The target is alkyl hydroperoxide reductase AhpD from Pseudomonadota: MTQAARINDFYHAAPASLQAMIALSTSVKKSSLGIRLVELVNLRISQINGCGVCIDMHWRDLIKQGMDPRHVNAIGGWREAPPSFFSASERAALNWAEAANALPHQQPGDDDFAQLKAHFDDNQIIELSYGIAVIRGWNVINASLHNQIPEVPAPGF

The starting design is a 78-residue minibinder: DYGHQAAQEIIQHLMSGNAELDVDKEELADALSKADDLDYVESNLQLAKELAAADEDYAEFAEEVEEIIELFEERINN

Modelled complex:
Amino acid sequence: MTQAARINDFYHAAPASLQAMIALSTSVKKSSLGIRLVELVNLRISQINGCGVCIDMHWRDLIKQGMDPRHVNAIGGWREAPPSFFSASERAALNWAEAANALPHQQPGDDDFAQLKAHFDDNQIIELSYGIAVIRGWNVINASLHNQIPEVPAPGF
Amino acid sequence: DYGHQAAQEIIQHLMSGNAELDVDKEELADALSKADDLDYVESNLQLAKELAAADEDYAEFAEEVEEIIELFEERINN
């Protein structure tokens, strides 16, 4: 049974907050992390948190960027995927993102951070941390309020 | 309503941090013009424009939304 959206006019209800969240998402996507890595993390965290609209949105973004659909489909099982699907740095970022997203129930460990430091500089680690926070924030907003996956994408989307 | 959803997806595209719209603007305006509540569609298009105008990185997106608004208005006024 499909759950109806809790707020009919979500987009107009708090435009200043919406704009601030968009600006943070944009800032992270422009960072030296690169769009592909950011979107891999966005999709993976959204899968863990069960945000349907976020899953759909970030899946479509990865496909538009030209990522192999089989590789996109493998993101949920990235630990078992062949090395050609996800680089060592991408695996470090996904591992860190999953650990950080488990707050408050788990803390990311020193070994998780050491793996991350092997691949990323301080700027990238902080940008990744903001990226994880912002996607989790979107997941909370969209999933809690039942914001809907489009049944049929609009033309061009 | 497909036209309402289309207007929402323009804003959602911004929410994902995409600075370019890269859509068939004529086809999109057609879908938007068939919405049950045309005021809702126009309100969402204006919001998308305002959100995009707040950041210079979205200047191109804002111009594309302006073009979509013009095409939409042509359709609902004819």
């Amino acid at each position: 049974m499909t759950q109806a959206a809790r707020i009919n006019d979500f987009y107009h209800a708090a435009p200043a907050s919406l704009q601030a969240m968009i600006a943070l998402s944009t800032s992270v996507k422009k960072s030296s992390l690169g769009i592909r890595l950011v979107e891999l993390v966005n999709l993976r965290i959204s899968q863990i948190n069960g945000c349907g609209v976020c899953i759909d949105m970030h899946w479509r973004d990865l496909i538009k960027q030209g990522m192999d659909p089989r590789h996109v489909n493998a993101i949920g099982g990235w630990r078992e995927a062949p090395p050609s699907f996800f680089s060592a740095s991408e695996r470090a970022a996904l591992n860190w993102a999953e650990a950080a997203n488990a707050l408050p129930h788990q803390q990311p460990g020193d070994d998780d951070f050491a793996q991350l430091k092997a691949h990323f500089d301080d700027n990238q680690i902080i940008e990744l941390s903001y990226g994880i926070a912002v996607i989790r924030g979107w997941n909370v907003i969209n999933a809690s309020l039942h914001n809907q996956i489009p049944e049929v994408p609009a033309p061009g989307f | 309503d497909y036209g309402h959803q289309a207007a929402q997806e323009i804003i959602q595209h911004l929410m994902s941090g995409n600075a370019e719209l890269d859509v068939d603007k004529e086809e999109l305006a057609d879908a938007l013009s068939k919405a049950d509540d045309l005021d809702y569609v126009e309100s969402n298009l204006q919001l998308a424009k305002e959100l995009a105008a707040a950041d210079e990185d979205y200047a191109e997106f804002a111009e594309e939304v302006e073009e979509i608004i013009e095409l939409f208005e042509e359709r609902i006024n004819n």

The site has two parts. The target's helices present a hydrophobic patch (Tyr11, Leu18, Ile22, Trp138) and charged residues such as Lys29, Arg60 and Asp61, while its proline-rich tail ends in Phe157. The binder's helix 1 spans both parts, helix 2 meets the tail, and helix 3 lies against the target's helices.

All structures and binding effects here are computed, not measured, and may be mistaken. Each candidate edits the best design so far, called the parent sequence. Residues belong to the binder unless identified as the target's.

Problem: What does A6P + E9Q + H13Y + V23Y do to the starting design?

Solution: It is predicted to impair binding severely. In the parent sequence, Glu9 and His13 of helix 1 and the loop residue Val23 all touch target Phe157. The candidate cannot be placed reliably, so its contacts are unknown. Proline may distort helix 1, but no edit can be singled out.

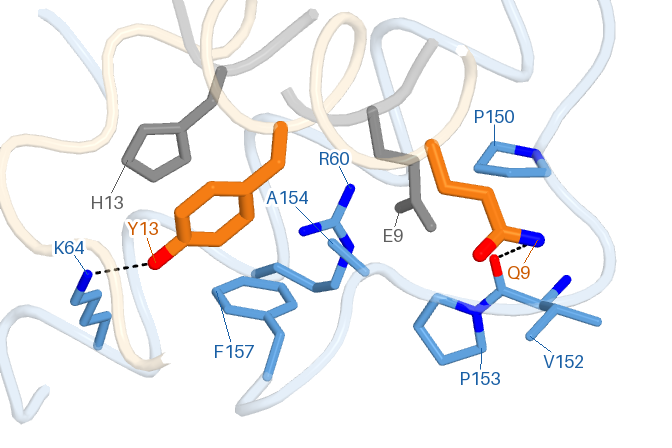
E9Q and H13Y are shown with old side chains in gray, new ones in orange, and target residues, including Arg60 and Phe157, in blue. Here and below, any dashes link polar atoms that lie close in one sampled model; the text goes by what most predictions agree on, which may be fewer bonds.

Problem: How does M15L + S16Y + E27S + L51I fare?

Solution: These edits are expected to reduce affinity greatly, and no dependable binding mode emerges. Met15 in helix 1 and Leu51 in helix 3 normally share target Leu18 and Ile22. Reshaping both could spoil that fit, and tyrosine may be too large for the space Ser16 occupies beside target Met57.

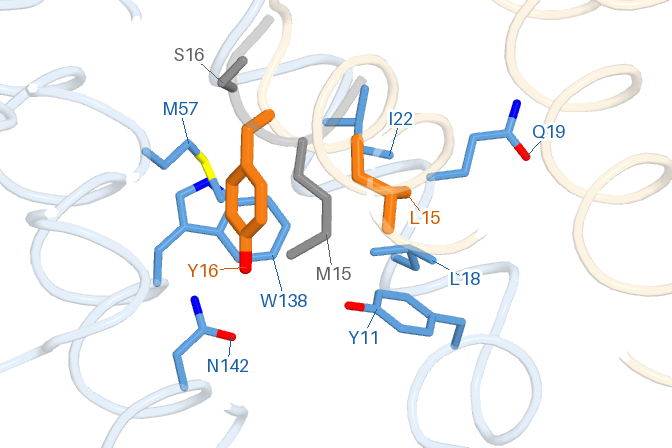
S16Y and M15L are laid onto the parent's pose near target Tyr11, Met57 and Trp138.

Problem: What follows from L28R + L47I?

Solution: The pair is predicted to impair binding sharply. In helix 2, Arg28 trades leucine's packing against target Phe157 for a hydrogen bond to the backbone of target Pro155. In helix 3, Ile47 keeps target His12 but loses target Tyr11. Glu9 also gives up its salt bridge to target Arg60. The new hydrogen bonding apparently cannot repay these losses.

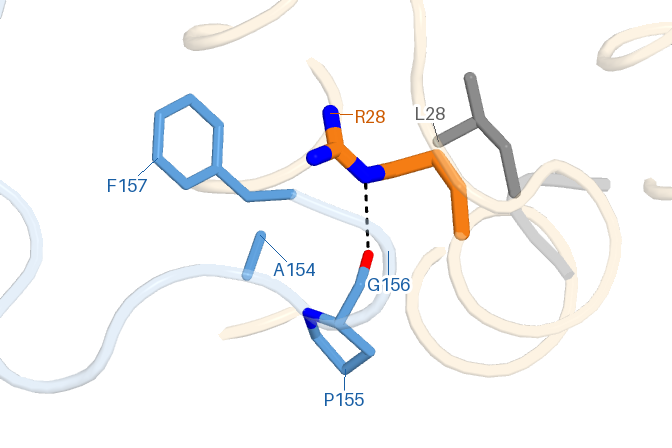
L28R appears beside target Pro155 and Phe157.

Problem: What is the effect of Q5R + E9A in helix 1?

Solution: This candidate is expected to reduce affinity. Arg5 lacks glutamine's hydrogen bonds to the target backbone at Glu151 and Val152. Ala9 still touches target Phe157 but cannot bond to target Arg60 or Ala154. Both edits plausibly loosen the hold on the tail.

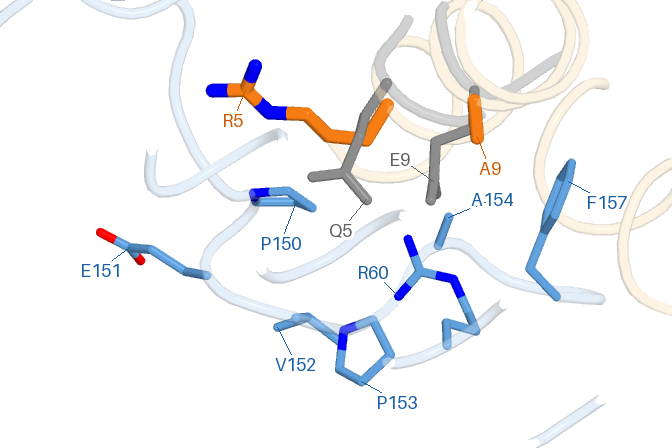
E9A and Q5R are shown with target Arg60, Glu151 and Ala154.

Problem: How does Q5N + E27R + L51N + A54P compare with the parent sequence?

Solution: It is predicted to impair binding. The shorter Asn5 no longer bonds to the tail's backbone, and polar Asn51 loses target Leu18. Pro54 only grazes target Gln19 and may strain helix 3, while Arg27 preserves the contact with target Pro155.

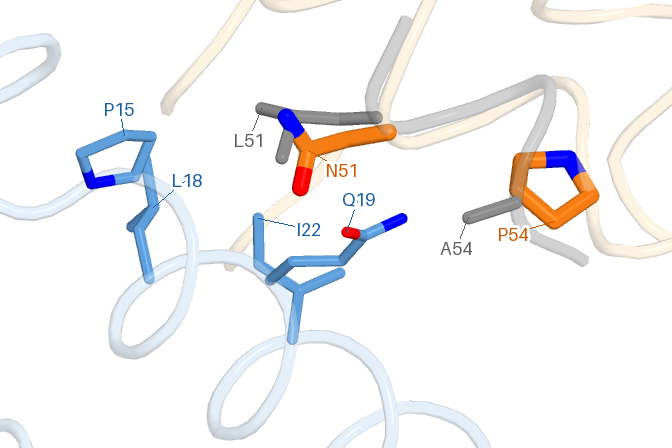
L51N and A54P appear near target Leu18, Gln19 and Ile22.

Problem: What happens with E9R + M15F + L28A + S43G?

Solution: Together they are expected to reduce affinity drastically, leaving no trustworthy pose. Judging from the old contacts, Arg9 would face the like charge of target Arg60, Ala28 might fall short of target Phe157, and rigid Phe15 might not fit where flexible methionine does.

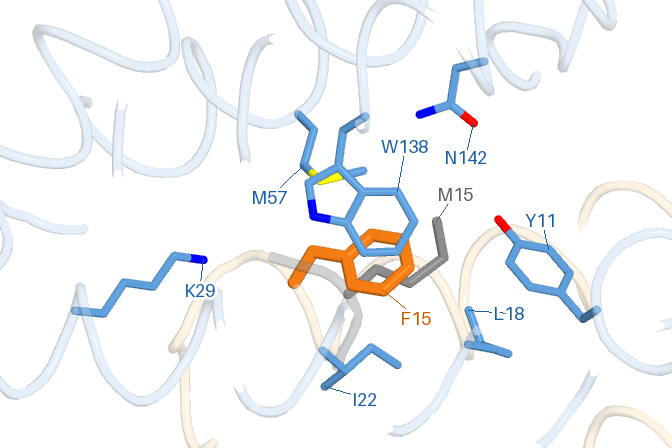
M15F is shown among target Tyr11, Leu18, Ile22 and Trp138.

Problem: What does Q8R + S16H in helix 1 do?

Solution: The candidate is predicted to impair binding. Arg8 rests against target Tyr11 as glutamine does, and His16 adds packing and a hydrogen bond with target His58. These contacts do not explain the result, though elsewhere Gln5 loses its bond to target Glu151 and Gln12 leaves target Met57.

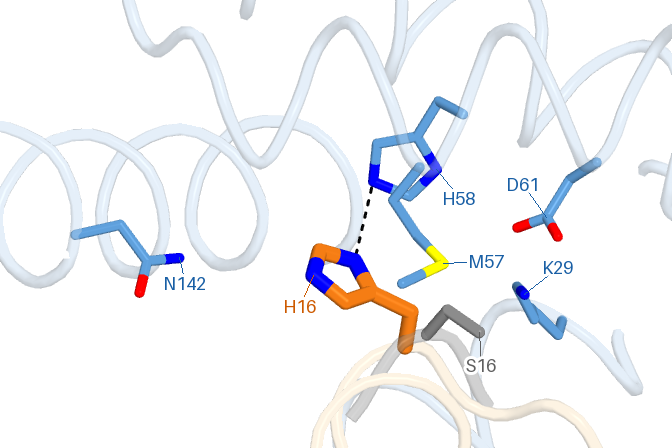
S16H appears with target Lys29, Met57 and His58.

Problem: How does I11K + N18H + D57H + Y58Q fare?

Solution: It is expected to reduce affinity greatly, and its position on the target is uncertain. The edits put several contacts at risk: Ile11 against target Tyr11, the hydrogen bonds from Asn18 to target Lys29 and Asp61, the salt bridge from Asp57 to target Lys30, and the bond from Tyr58 to target Thr26.

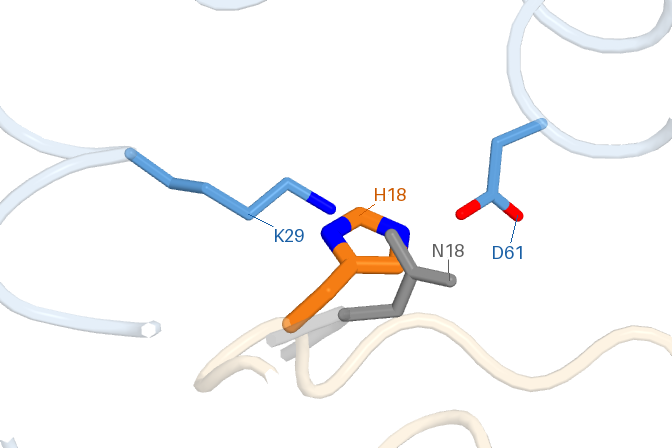
N18H is laid onto the parent's pose beside target Lys29 and Asp61.

Problem: What follows from E9Q + Y58L?

Solution: The pair is predicted to improve binding greatly and becomes the parent sequence. Gln9 gives up the salt bridge to target Arg60 but keeps its packing on the tail and its hydrogen bond to the backbone of target Ala154. In the loop after helix 3, Leu58 loses tyrosine's bond to target Thr26. New hydrogen bonds link the Met15 backbone to target Trp138 and Ser16 to target His58, suggesting that helix 1 seats better. Neither edit can take the credit alone.

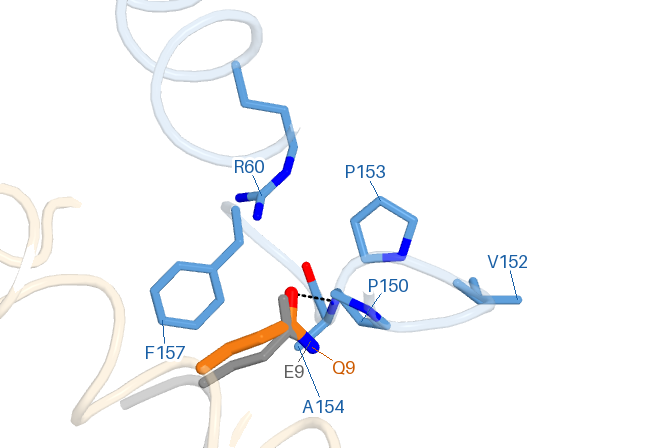
E9Q is shown with target Arg60, Ala154 and Phe157.

Problem: What is the effect of Y2L + M15H, at opposite ends of helix 1?

Solution: These edits are expected to reduce affinity sharply. Leu2 keeps target Val152 but loses the ring's reach to target Ala154 and Pro155. His15 stays on target Trp138 but exchanges target Tyr11 and Ile22 for target Met57, perhaps because a polar ring suits the hydrophobic patch poorly.

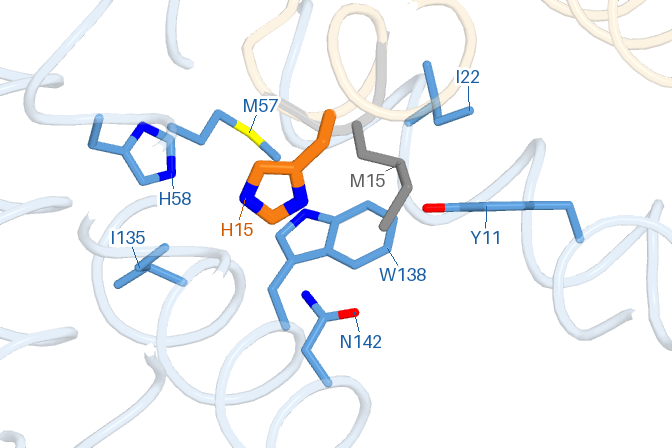
M15H appears among target Tyr11, Ile22, Met57 and Trp138.

Problem: What happens with M15R + D55L?

Solution: This candidate is predicted to impair binding severely and yields no reliable complex. The loop residue Asp55 has little target contact to lose. The likelier cause is Arg15, which would bring a charge among target Tyr11, Ile22 and Trp138.

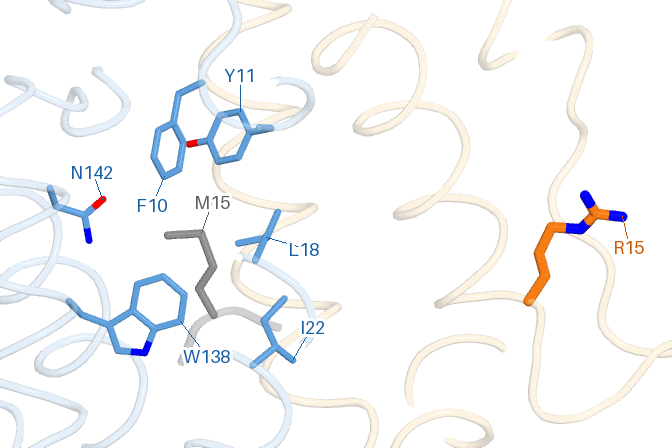
M15R is laid onto the parent's pose near target Tyr11, Ile22 and Trp138.

Problem: How does I10V + L51H compare with the parent sequence?

Solution: It is expected to reduce affinity greatly. Val10 still meets target Phe157, and His51 keeps leucine's partners while adding target Pro15 and a hydrogen bond to target Gln19. Gln12 and Ala54 lose some packing, but the contacts hardly explain so large a drop. Burying a polar ring may be costly.

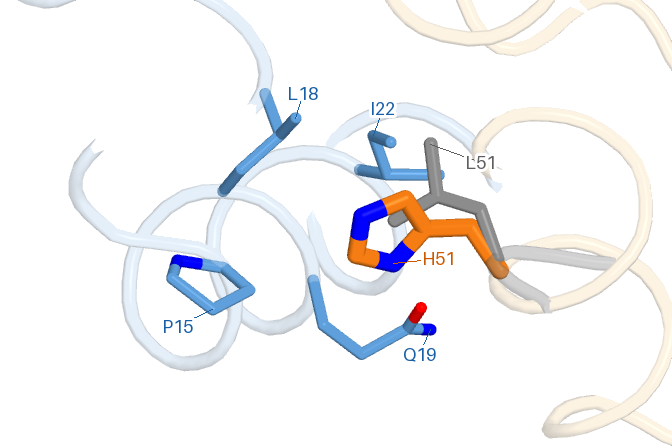
L51H is shown with target Pro15, Leu18, Gln19 and Ile22.

Problem: What does Q5E + D30E + Y40Q + E56P do?

Solution: It is predicted to improve binding, and all four edits are carried forward. Glu5 has glutamine's length and likewise touches target Pro150 and bonds to the backbone of target Glu151. Positions 30 and 56 make no lasting target contact, and position 40 only brushes the site, so these contacts leave the gain unexplained.

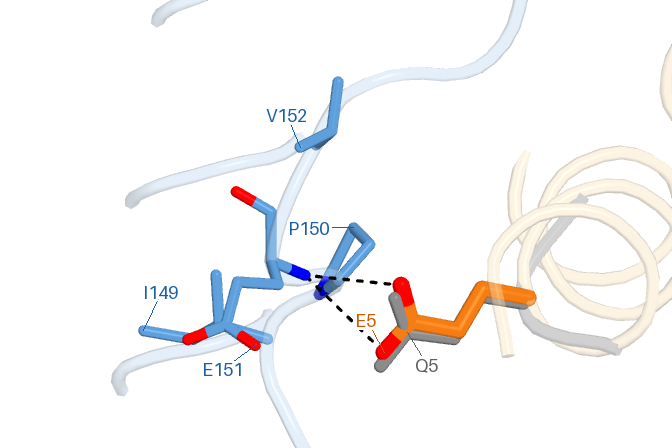
Q5E appears beside target Pro150, Glu151 and Val152.

Problem: What follows from I11V + E27F?

Solution: The two edits are expected to reduce affinity sharply. Val11 still meets target Tyr11, and Phe27 in helix 2 still meets target Pro155. The harm may be indirect, since hydrogen bonds disappear between the Met15 backbone and target Ser25, and between Ser16 and target Lys29.

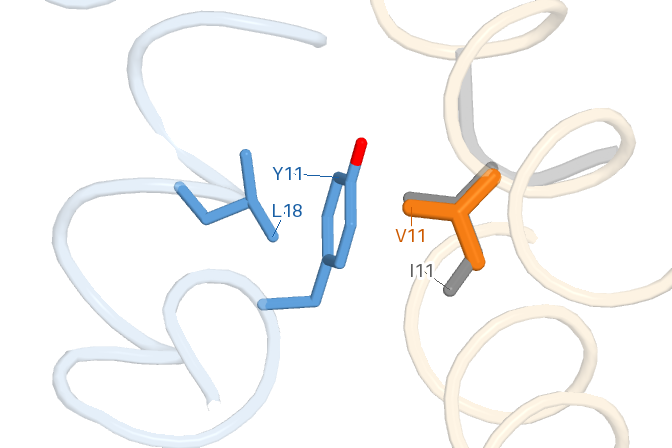
I11V is shown with target Tyr11 and Leu18.

Problem: How does H13Y + S16L + E27M + L47S fare?

Solution: The combination is predicted to impair binding severely. In the current parent sequence, Ser16 hydrogen-bonds to target Lys29, Glu39, His58 and Asp61, a network that leucine's side chain cannot join. Ser47 bonds to target His12 but loses the packing on target Tyr11. Tyr13 and Met27 keep their partners, making positions 16 and 47 the likelier causes.

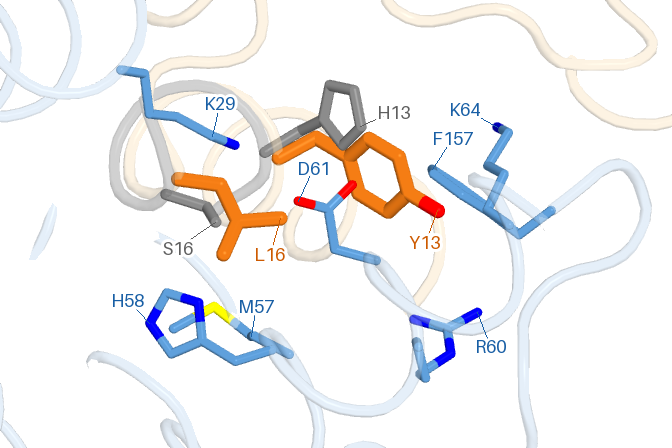
S16L and H13Y appear with target Lys29, His58, Asp61 and Phe157.

Problem: What is the effect of A6P + G17I?

Solution: It is expected to reduce affinity greatly. Pro6 gains packing against target Ala154, and Ile17 against target Asp61, yet Glu5 lets go of the tail and Met15 loses target Tyr11. Proline within helix 1 and a branched residue in the turn after it may both disturb the backbone.

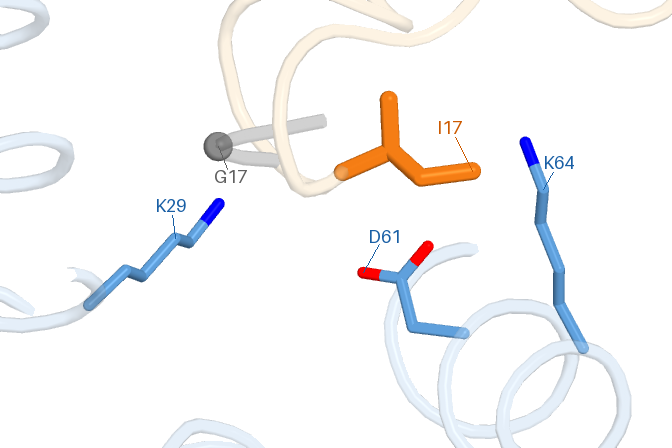
G17I is shown near target Lys29, Asp61 and Lys64, with the old binder laid onto the new pose.

Problem: What happens with I10L + G17Q?

Solution: This candidate is predicted to impair binding sharply. Leu10 keeps target Phe157 and Gln17 reaches target Asp61, but Met15 loses target Leu18 and its backbone bond to target Ser25. Both replacements of Gly17 accompany altered Met15 contacts, hinting that the turn needs glycine, although neither is tested alone.

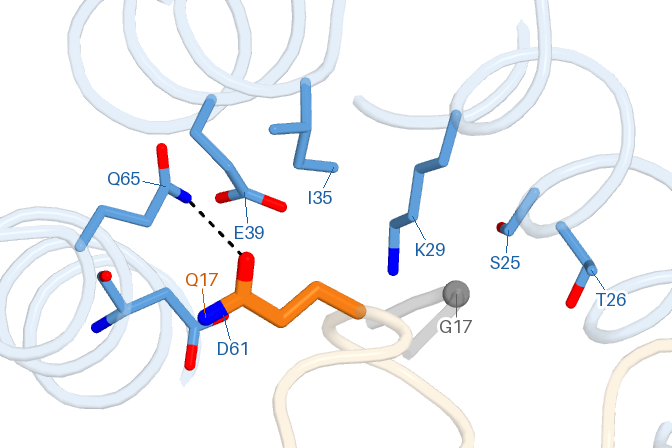
G17Q appears near target Ser25, Lys29 and Asp61.

Problem: What does Q9R + Q12W in helix 1 do?

Solution: The pair is expected to reduce affinity drastically. Arg9 loses the hydrogen bond to target Ala154 and places a positive charge near target Arg60. Trp12 touches more of the target than glutamine does, adding its Val53 and Pro150, but Tyr2 and Glu5 lose tail contacts. Repulsion, crowding or both could be responsible.

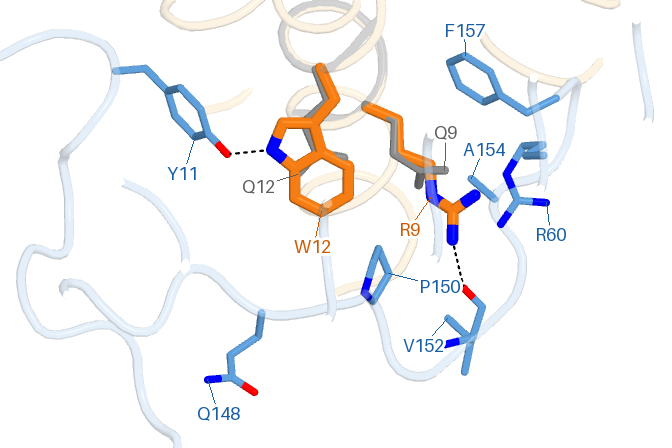
Q9R and Q12W are shown with target Tyr11, Arg60 and Pro150.

Problem: How does E5D + Q12E + L14M + S43T compare with the parent sequence?

Solution: It is predicted to impair binding. Asp5 loses the backbone bond to target Glu151, as the equally short Asn5 does, which suggests that reach matters here. Glu12 keeps its bond to target Tyr11 but leaves target Met57. Thr43 replaces serine's side-chain bond to target His12 with packing, and Met14 stays on target Ile22.

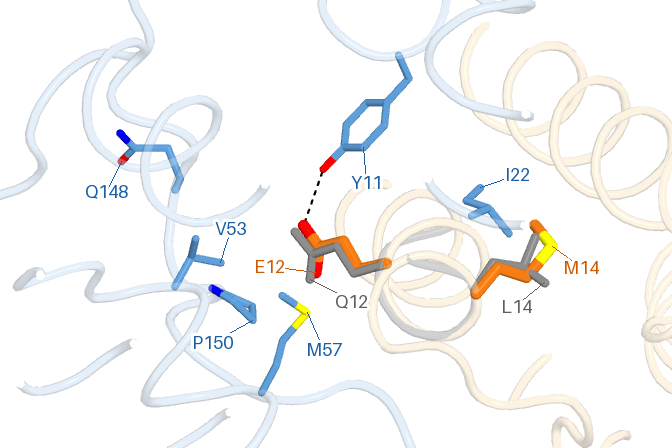
Q12E and L14M appear with target Tyr11, Ile22 and Met57.

The best design overall carries Q5E + E9Q + D30E + Y40Q + E56P + Y58L, which together are expected to enhance affinity greatly over the start: DYGHEAAQQIIQHLMSGNAELDVDKEELAEALSKADDLDQVESNLQLAKELAAADPDLAEFAEEVEEIIELFEERINN

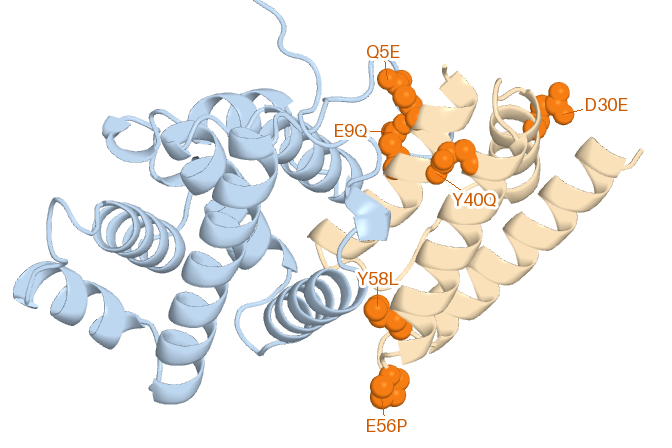
The final complex shows the target in pale blue and the binder in pale orange, with side chains that differ from the start as orange spheres.

The predictions favor a binder that holds the target's tail and helices at once, though every preference is inferred from combined edits. Along the tail, they favor an aromatic Tyr2, glutamate or glutamine at position 5 to reach the backbone, and Gln9, whose hydrogen bond seems to matter more than a salt bridge. Ile10, His13, Leu21, Val23 and Leu28 surround target Phe157.

On the target's helices, the predictions favor flexible, nonpolar Met15 in the hydrophobic patch, supported by Ile11, Leu47 and Leu51. Small, polar Ser16, followed by Gly17 and Asn18, suits the region around target Lys29 and Asp61. They disfavor proline in helix 1, shorter side chains at position 5, arginine facing target Arg60, polar replacements at 15 or 51, and bulk at 16 or 17, even when the new side chain adds contacts.